# A two-helix minibinder against an ISLre2 family transposase

The starting design was a 63-residue minibinder whose two helices, joined by a short loop, lay against a largely helical stretch of an ISLre2 family transposase from Bacillaceae.

Target sequence, possibly one domain of the protein: MNIQQHLTTNSLTWKEIELDLFRALQNAFTELFTALLEDIDRQLAETRDKRRYHLKDKRRTTIQTLFGEVTFERNYYLDREQNRYTFCLIPFSV

Starting binder sequence: NFTMEDFNREFKELKKGIKDFIEEFLRKNGVPYSKRARRKVKRGIKKLERELRKPAKKIIALQ

The two are predicted to dock like this:
Amino acid sequence: MNIQQHLTTNSLTWKEIELDLFRALQNAFTELFTALLEDIDRQLAETRDKRRYHLKDKRRTTIQTLFGEVTFERNYYLDREQNRYTFCLIPFSV
Amino acid sequence: NFTMEDFNREFKELKKGIKDFIEEFLRKNGVPYSKRARRKVKRGIKKLERELRKPAKKIIALQ
């Protein structure tokens, strides 16, 4: 192996390691935060005023985080007092 | 040289950052940090450690 081939091989290996680290972090955070948001949405569904908030559908929602976009599903309700649709889980920015 | 002791120290800081982020997010959204959510966070952090340990070992092997 000549010096150029050695340096090129090491550079590609370091780039692969960097990509593996970034993907592992992004994937783990996304899985964790998605599970957390869906657990919160389930709790809100259980504790809601069921006479007022009638479950209609699930809607996909995307938010931005430090580690990228997180996409999760949350319940979509008819608010019978206001006669309009709403979510119970409304994430604020962090 | 980078060691597994260095990895453990850096991961401890990352774990704290993730926990702090989650707690602040839940606080801002007025949602209690349930026992179920704590278990899911703990499991997710353990999975992250396992996945990050692999490339850390590759770094050590290249030294």

The binder's first helix covered a hydrophobic patch that included target Phe33, Leu36, Leu37 and Ile40. Its second helix ran back along the target from Asp39 to Thr13. All structures and binding effects described here were computed, and none was measured experimentally.

## Both ends of the second helix

The first variant combined K40H and V41G. Binder Lys40 had only grazed target Ala35 and Asp39, while Val41 rested on target Leu32. The predicted consequence for complex formation was negligible, and the start remained the baseline. His40 sat more closely against the same target pair, whereas Gly41 nearly let go of Leu32, so a gain and a loss may have cancelled.

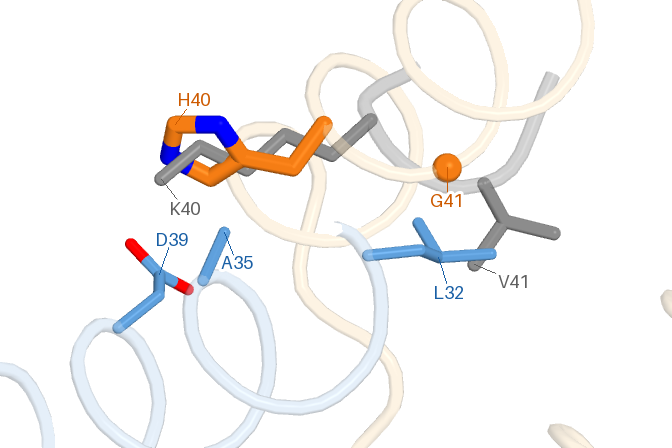
K40H and V41G beside target Leu32, Ala35 and Asp39, with old side chains in gray, new ones in orange and target residues in blue. In every panel, a dashed line is a polar contact in that particular model; the text goes by what most predictions agree on, which may be fewer bonds.

L62M replaced a leucine that touched target Thr13. With it applied, modelled binding stayed flat. The methionine also reached target Trp14 and Ile17, but the wider contact brought no evident benefit, and leucine stayed.

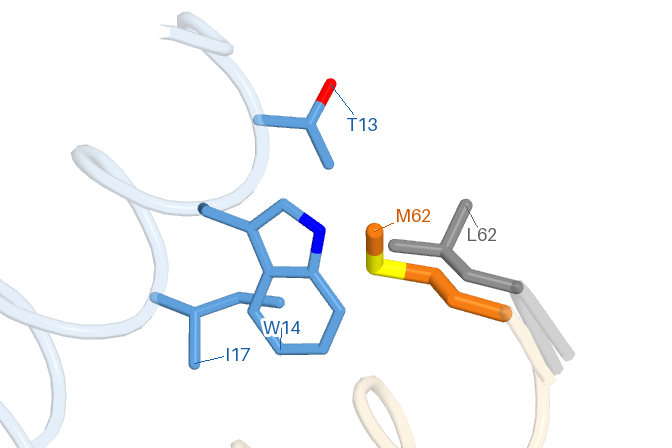
L62M with target Thr13, Trp14 and Ile17.

The I59F variant was built from the same baseline, where Ile59 lay against target Trp14 and Ile17. It was predicted to bind neither more strongly nor more weakly, and was set aside. Phenylalanine kept both partners, suggesting room for a ring but no need for one.

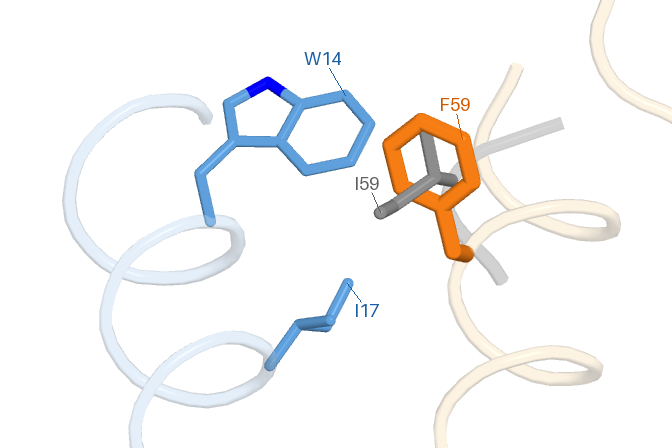
I59F with target Trp14 and Ile17.

## The first helix opposite target Ile40

L26Y exchanged a leucine that leaned on target Ile40. The substitution boosted predicted affinity greatly and entered the baseline. Tyr26 held on to Ile40, added target Leu36 and hydrogen-bonded to target Asp39. Nearby, binder Asn29 gained contact with Ile40, and binder Val31 with target Gln43 and Leu44. Tyrosine probably suited this spot because its ring could cover hydrophobic side chains while its hydroxyl reached the neighbouring carboxylate.

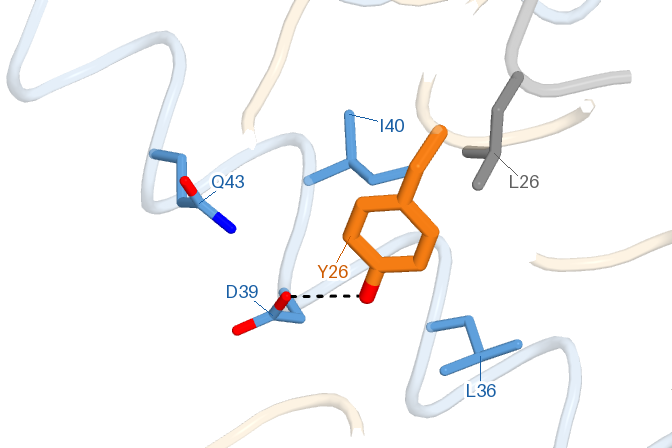
L26Y with target Leu36, Asp39, Ile40 and Gln43.

## The central face of the second helix

G44T put a side chain where glycine had made no steady contact with the target. The modelled association strengthened, and the substitution was carried forward with Tyr26. Thr44 settled against target Ala28 and Leu32, while binder Lys40 gained a salt bridge to target Glu31 and contact with target Ala35. Filling an empty space was the likely benefit, and removing a flexible glycine may also have steadied the helix.

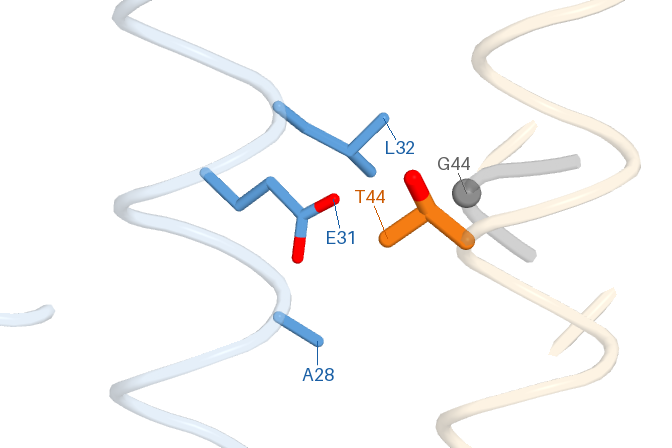
G44T with target Ala28, Glu31 and Leu32.

Next came P55I, at a proline lying against target Asp20 and Leu21. It left predicted binding essentially unchanged and was not kept. Isoleucine met the same two residues. Replacing a helical proline often helps, but here small gains elsewhere came with losses, including the salt bridge from binder Lys40.

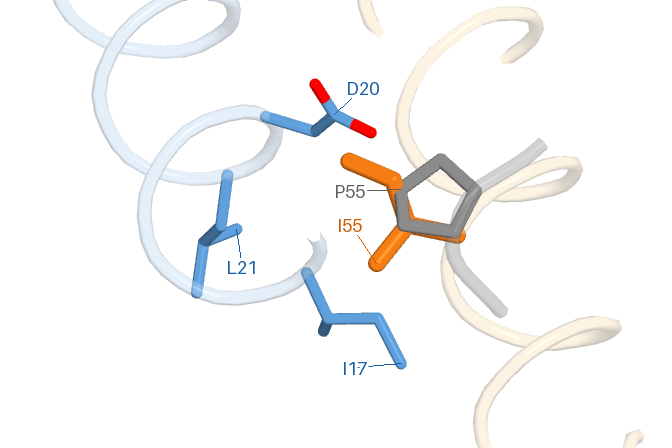
P55I with target Ile17, Asp20 and Leu21.

L48W enlarged a leucine nestled among target Ala24, Leu25 and Ala28. The computed consequence was a large loss of binding, so leucine stayed. Tryptophan shifted to target Ala28, Phe29 and Leu32, while binder Thr44 lost Ala28 and binder Lys40 lost its salt bridge. The indole was probably too bulky for the leucine's seat and disturbed its neighbours.

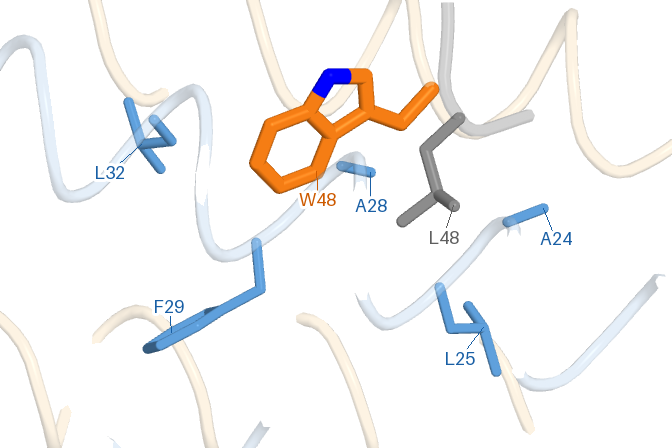
L48W with target Ala24, Leu25, Ala28, Phe29 and Leu32.

T44V swapped a hydroxyl for a methyl on the residue touching target Ala28 and Leu32. Predicted binding held level, and threonine remained. Valine kept both contacts and added target Glu31, which suggested that a small branched side chain mattered here more than the hydroxyl did.

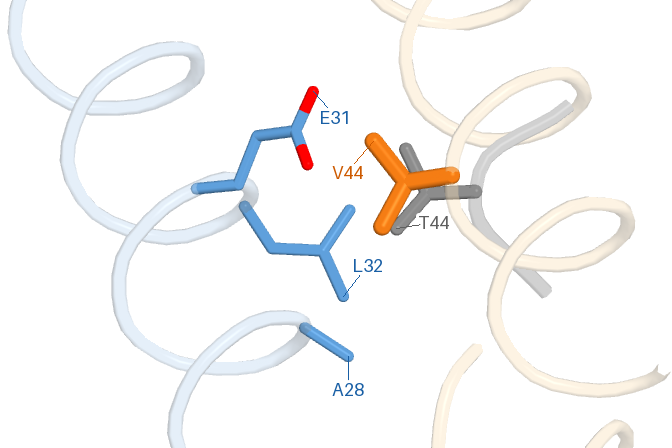
T44V with target Ala28, Glu31 and Leu32.

## The end of the first helix and the loop

A variant with I22P and N29M was built from the baseline, in which Ile22 touched target Leu32 and Leu36, and Asn29 touched target Ile40. It was the stronger binder in the prediction, and both substitutions were kept. Pro22 retained only Leu36, and Met29 stayed on Ile40. Methionine is plausibly a better partner for isoleucine than a polar amide is, whereas proline usually strains a helix. Neither was tried alone, however, and the contacts did not explain the gain.

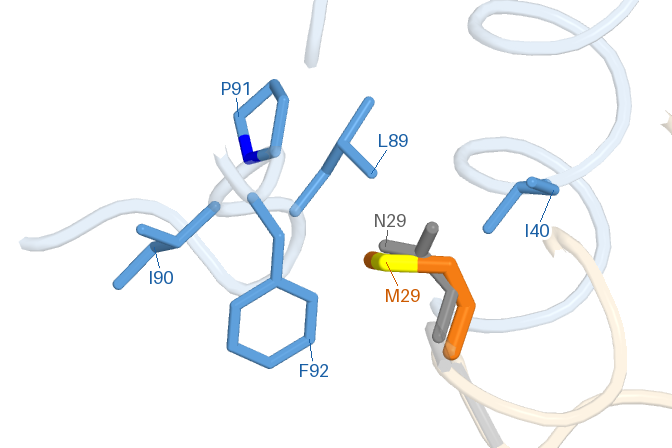
N29M with target Ile40, Leu89, Ile90, Pro91 and Phe92.

P32K altered a loop proline that rested on target Gln43 and hydrogen-bonded to it through the backbone. The substitution spared predicted affinity without improving it, and was dropped. Lysine lost the packing but preserved the backbone bond, which apparently did not depend on the proline ring.

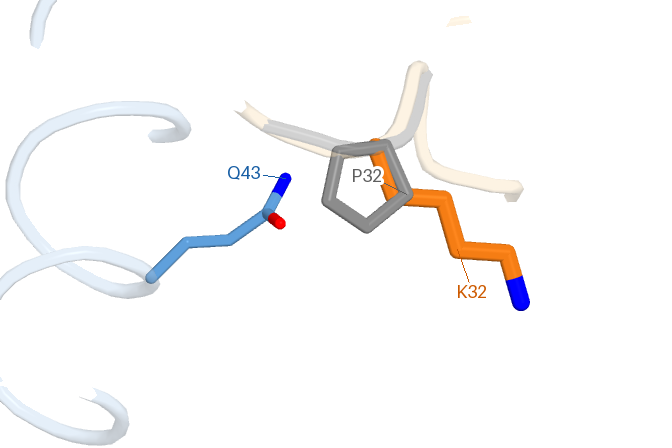
P32K with target Gln43.

K15R and Y26K were applied together. Binder Lys15 had no steady partner, while Tyr26 covered target Leu36 and Ile40 and bonded to target Asp39. The modelled association weakened sharply, and the baseline stood. Arg15 remained off the interface, and Lys26 kept the tyrosine's partners, even forming a salt bridge with Asp39. Yet binder Phe21, Phe25 and Val31 lost target Phe33, Leu37 and Leu44, respectively. Removing the ring may have unsettled that hydrophobic packing, although the pairing left the cause unproven.

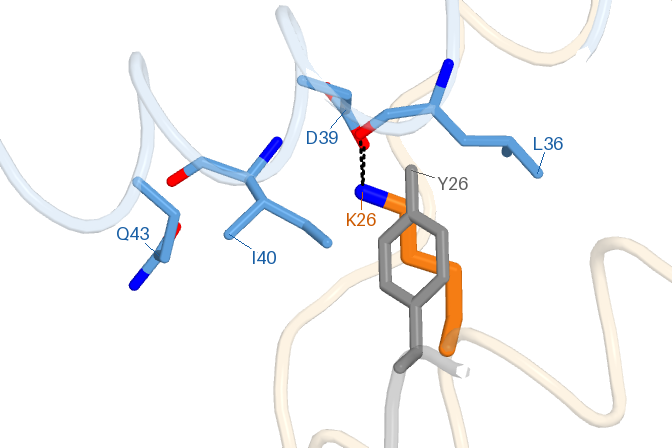
Y26K with target Leu36, Asp39, Ile40 and Gln43.

Then there was M29D, at the methionine lying on target Ile40. It hurt predicted binding badly and was rejected. Asp29 found no lasting contact, and binder Phe21, Phe25 and Val31 came away from target Phe33, Leu37 and Ile40, respectively. Since the similarly sized asparagine had touched Ile40 in earlier designs, the likely problem was a charge beside a hydrophobic surface.

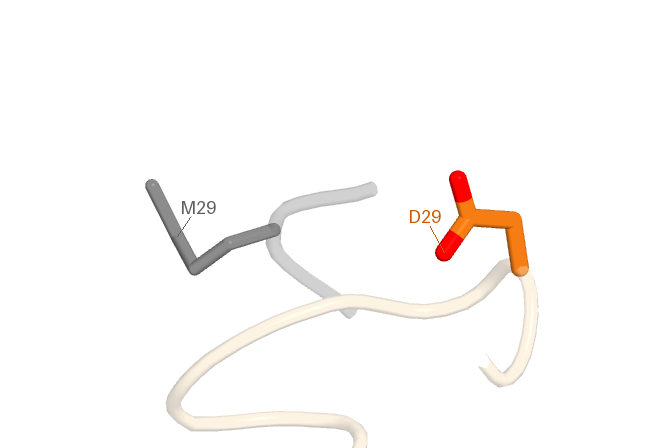
M29D, with the old binder laid onto the new pose and no target residue near enough to draw.

V31Q changed a loop valine in contact with target Ile40, Gln43 and Leu44. It made no appreciable difference to computed complex formation, so valine stayed. Glutamine still lay against Ile40 and Leu44 and hydrogen-bonded to Gln43, its methylenes presumably standing in for the valine.

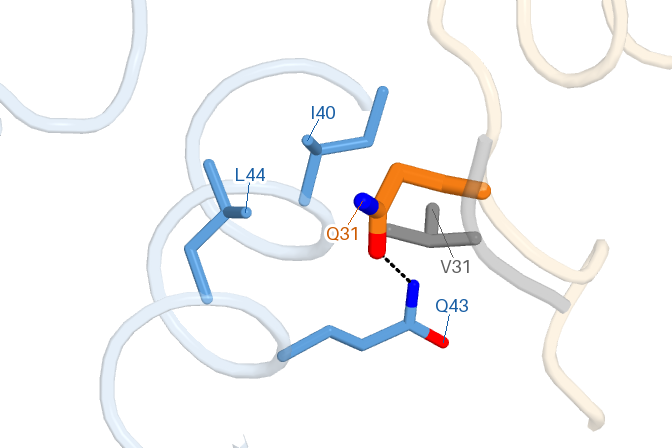
V31Q with target Ile40, Gln43 and Leu44.

## The second helix toward the target's N-terminus, and the edges of the first

L48I moved the branch point of the side chain seated on target Ala24, Leu25 and Ala28. With it applied, predicted binding went down, and leucine was retained. Isoleucine reached only Ala28. Taken with the tryptophan result, this suggested that the site selected for leucine's shape as well as its hydrophobicity.

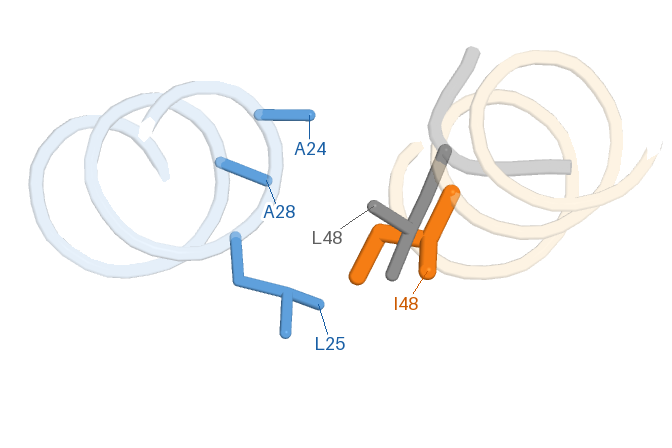
L48I with target Ala24, Leu25 and Ala28.

The L62Y variant was made from a baseline whose Leu62 now touched target Thr13 and Trp14. It was modelled as neither stronger nor weaker, and was not adopted. Tyrosine kept Thr13 and traded Trp14 for target Ile17, apparently an even exchange.

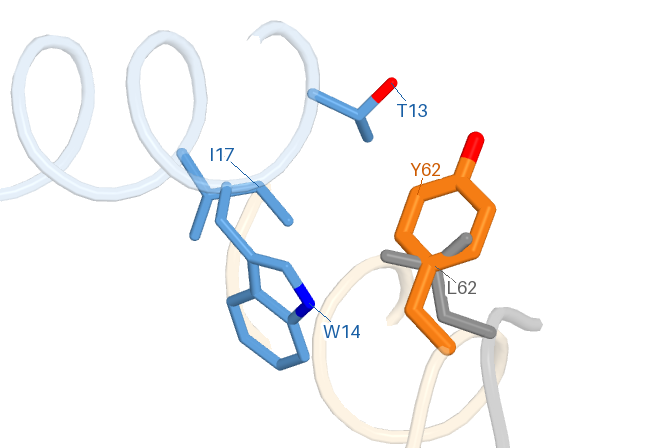
L62Y with target Thr13, Trp14 and Ile17.

K28E was paired with P55I. Binder Lys28 had no stable contact, and Pro55 lay on target Asp20 and Leu21. The pair left predicted affinity about where it was, and neither was kept. Glu28 only brushed target Phe92, while Ile55 again matched the proline's contacts, consistent with two tolerant positions.

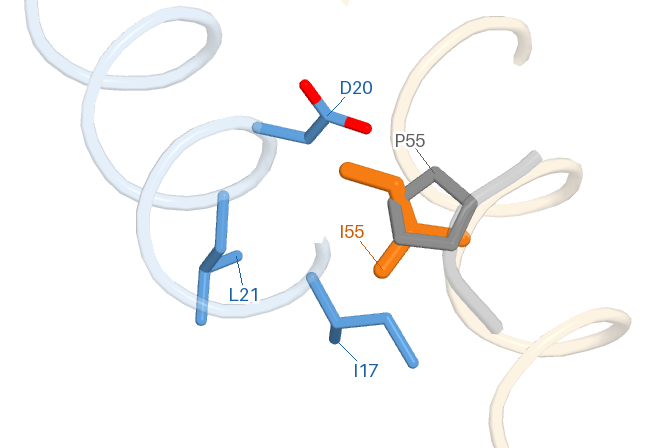
P55I with target Ile17, Asp20 and Leu21.

L52W replaced a leucine resting on target Leu21. The computed association persisted much as before, and so did the baseline. Tryptophan added target Met1 and Leu25 and a hydrogen bond to the Leu21 backbone. Losses elsewhere, including the salt bridge from binder Lys58 to target Asp20, may have offset these gains.

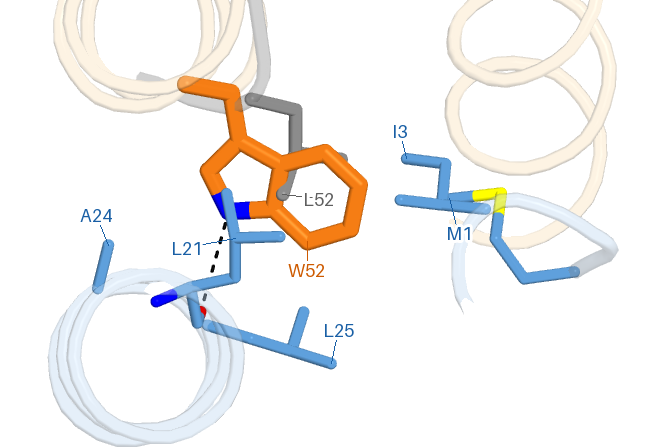
L52W with target Met1, Ile3, Leu21, Ala24 and Leu25.

Another variant joined L14K with L62H. Binder Leu14 had just skimmed target Leu25, and Leu62 lay against target Thr13 and Trp14. Together they hurt predicted binding and were discarded. Lys14 still skimmed Leu25, but His62 made no steady contact, and binder Leu48 lost target Ala28. Releasing the helix tip, placing a charge near Leu25, or both could have been responsible.

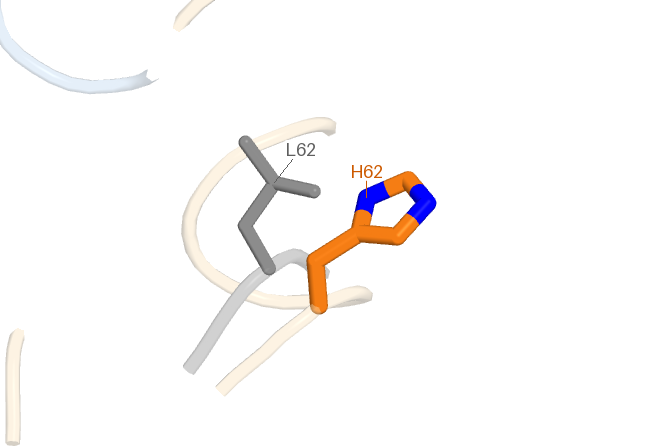
L62H, with the old binder superimposed on the new pose and no target residue close enough to show.

## The interface as a whole

The best design carried I22P, L26Y, N29M and G44T. It was predicted to bind far better than the start, with a confidently modelled interface.

Final binder sequence: NFTMEDFNREFKELKKGIKDFPEEFYRKMGVPYSKRARRKVKRTIKKLERELRKPAKKIIALQ

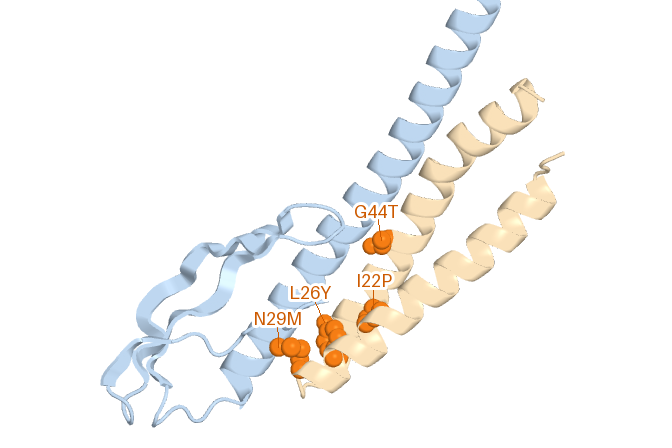
The final complex, with the target in pale blue, the binder in pale orange and side chains that differ from the start as orange spheres.

The predictions favored hydrophobic cover over target Phe33, Leu36, Leu37 and Ile40, supplied by binder Phe21, Pro22, Phe25, Tyr26 and Met29. Position 26 did best with tyrosine, which could both pack and bond to target Asp39. Position 29 appeared to need an uncharged side chain, although methionine's advantage was seen only together with Pro22.

On the second helix, the predictions favored a small branched residue, threonine or valine, at position 44 and leucine at 48, both facing target Ala28. Salt bridges from binder Lys40 and Lys47 to target Glu31, and from binder Lys58 to target Asp20, bordered this face. Binder positions 31, 32, 52, 55 and 59 accepted the alternatives tried without benefit, as position 62 did methionine and tyrosine.

The changes to avoid, by these predictions, were aspartate at 29, tryptophan or isoleucine at 48 and, on the evidence of paired substitutions, lysine at 26 and the combination of Lys14 with His62. A new salt bridge or a larger ring counted for little when the surrounding contacts gave way.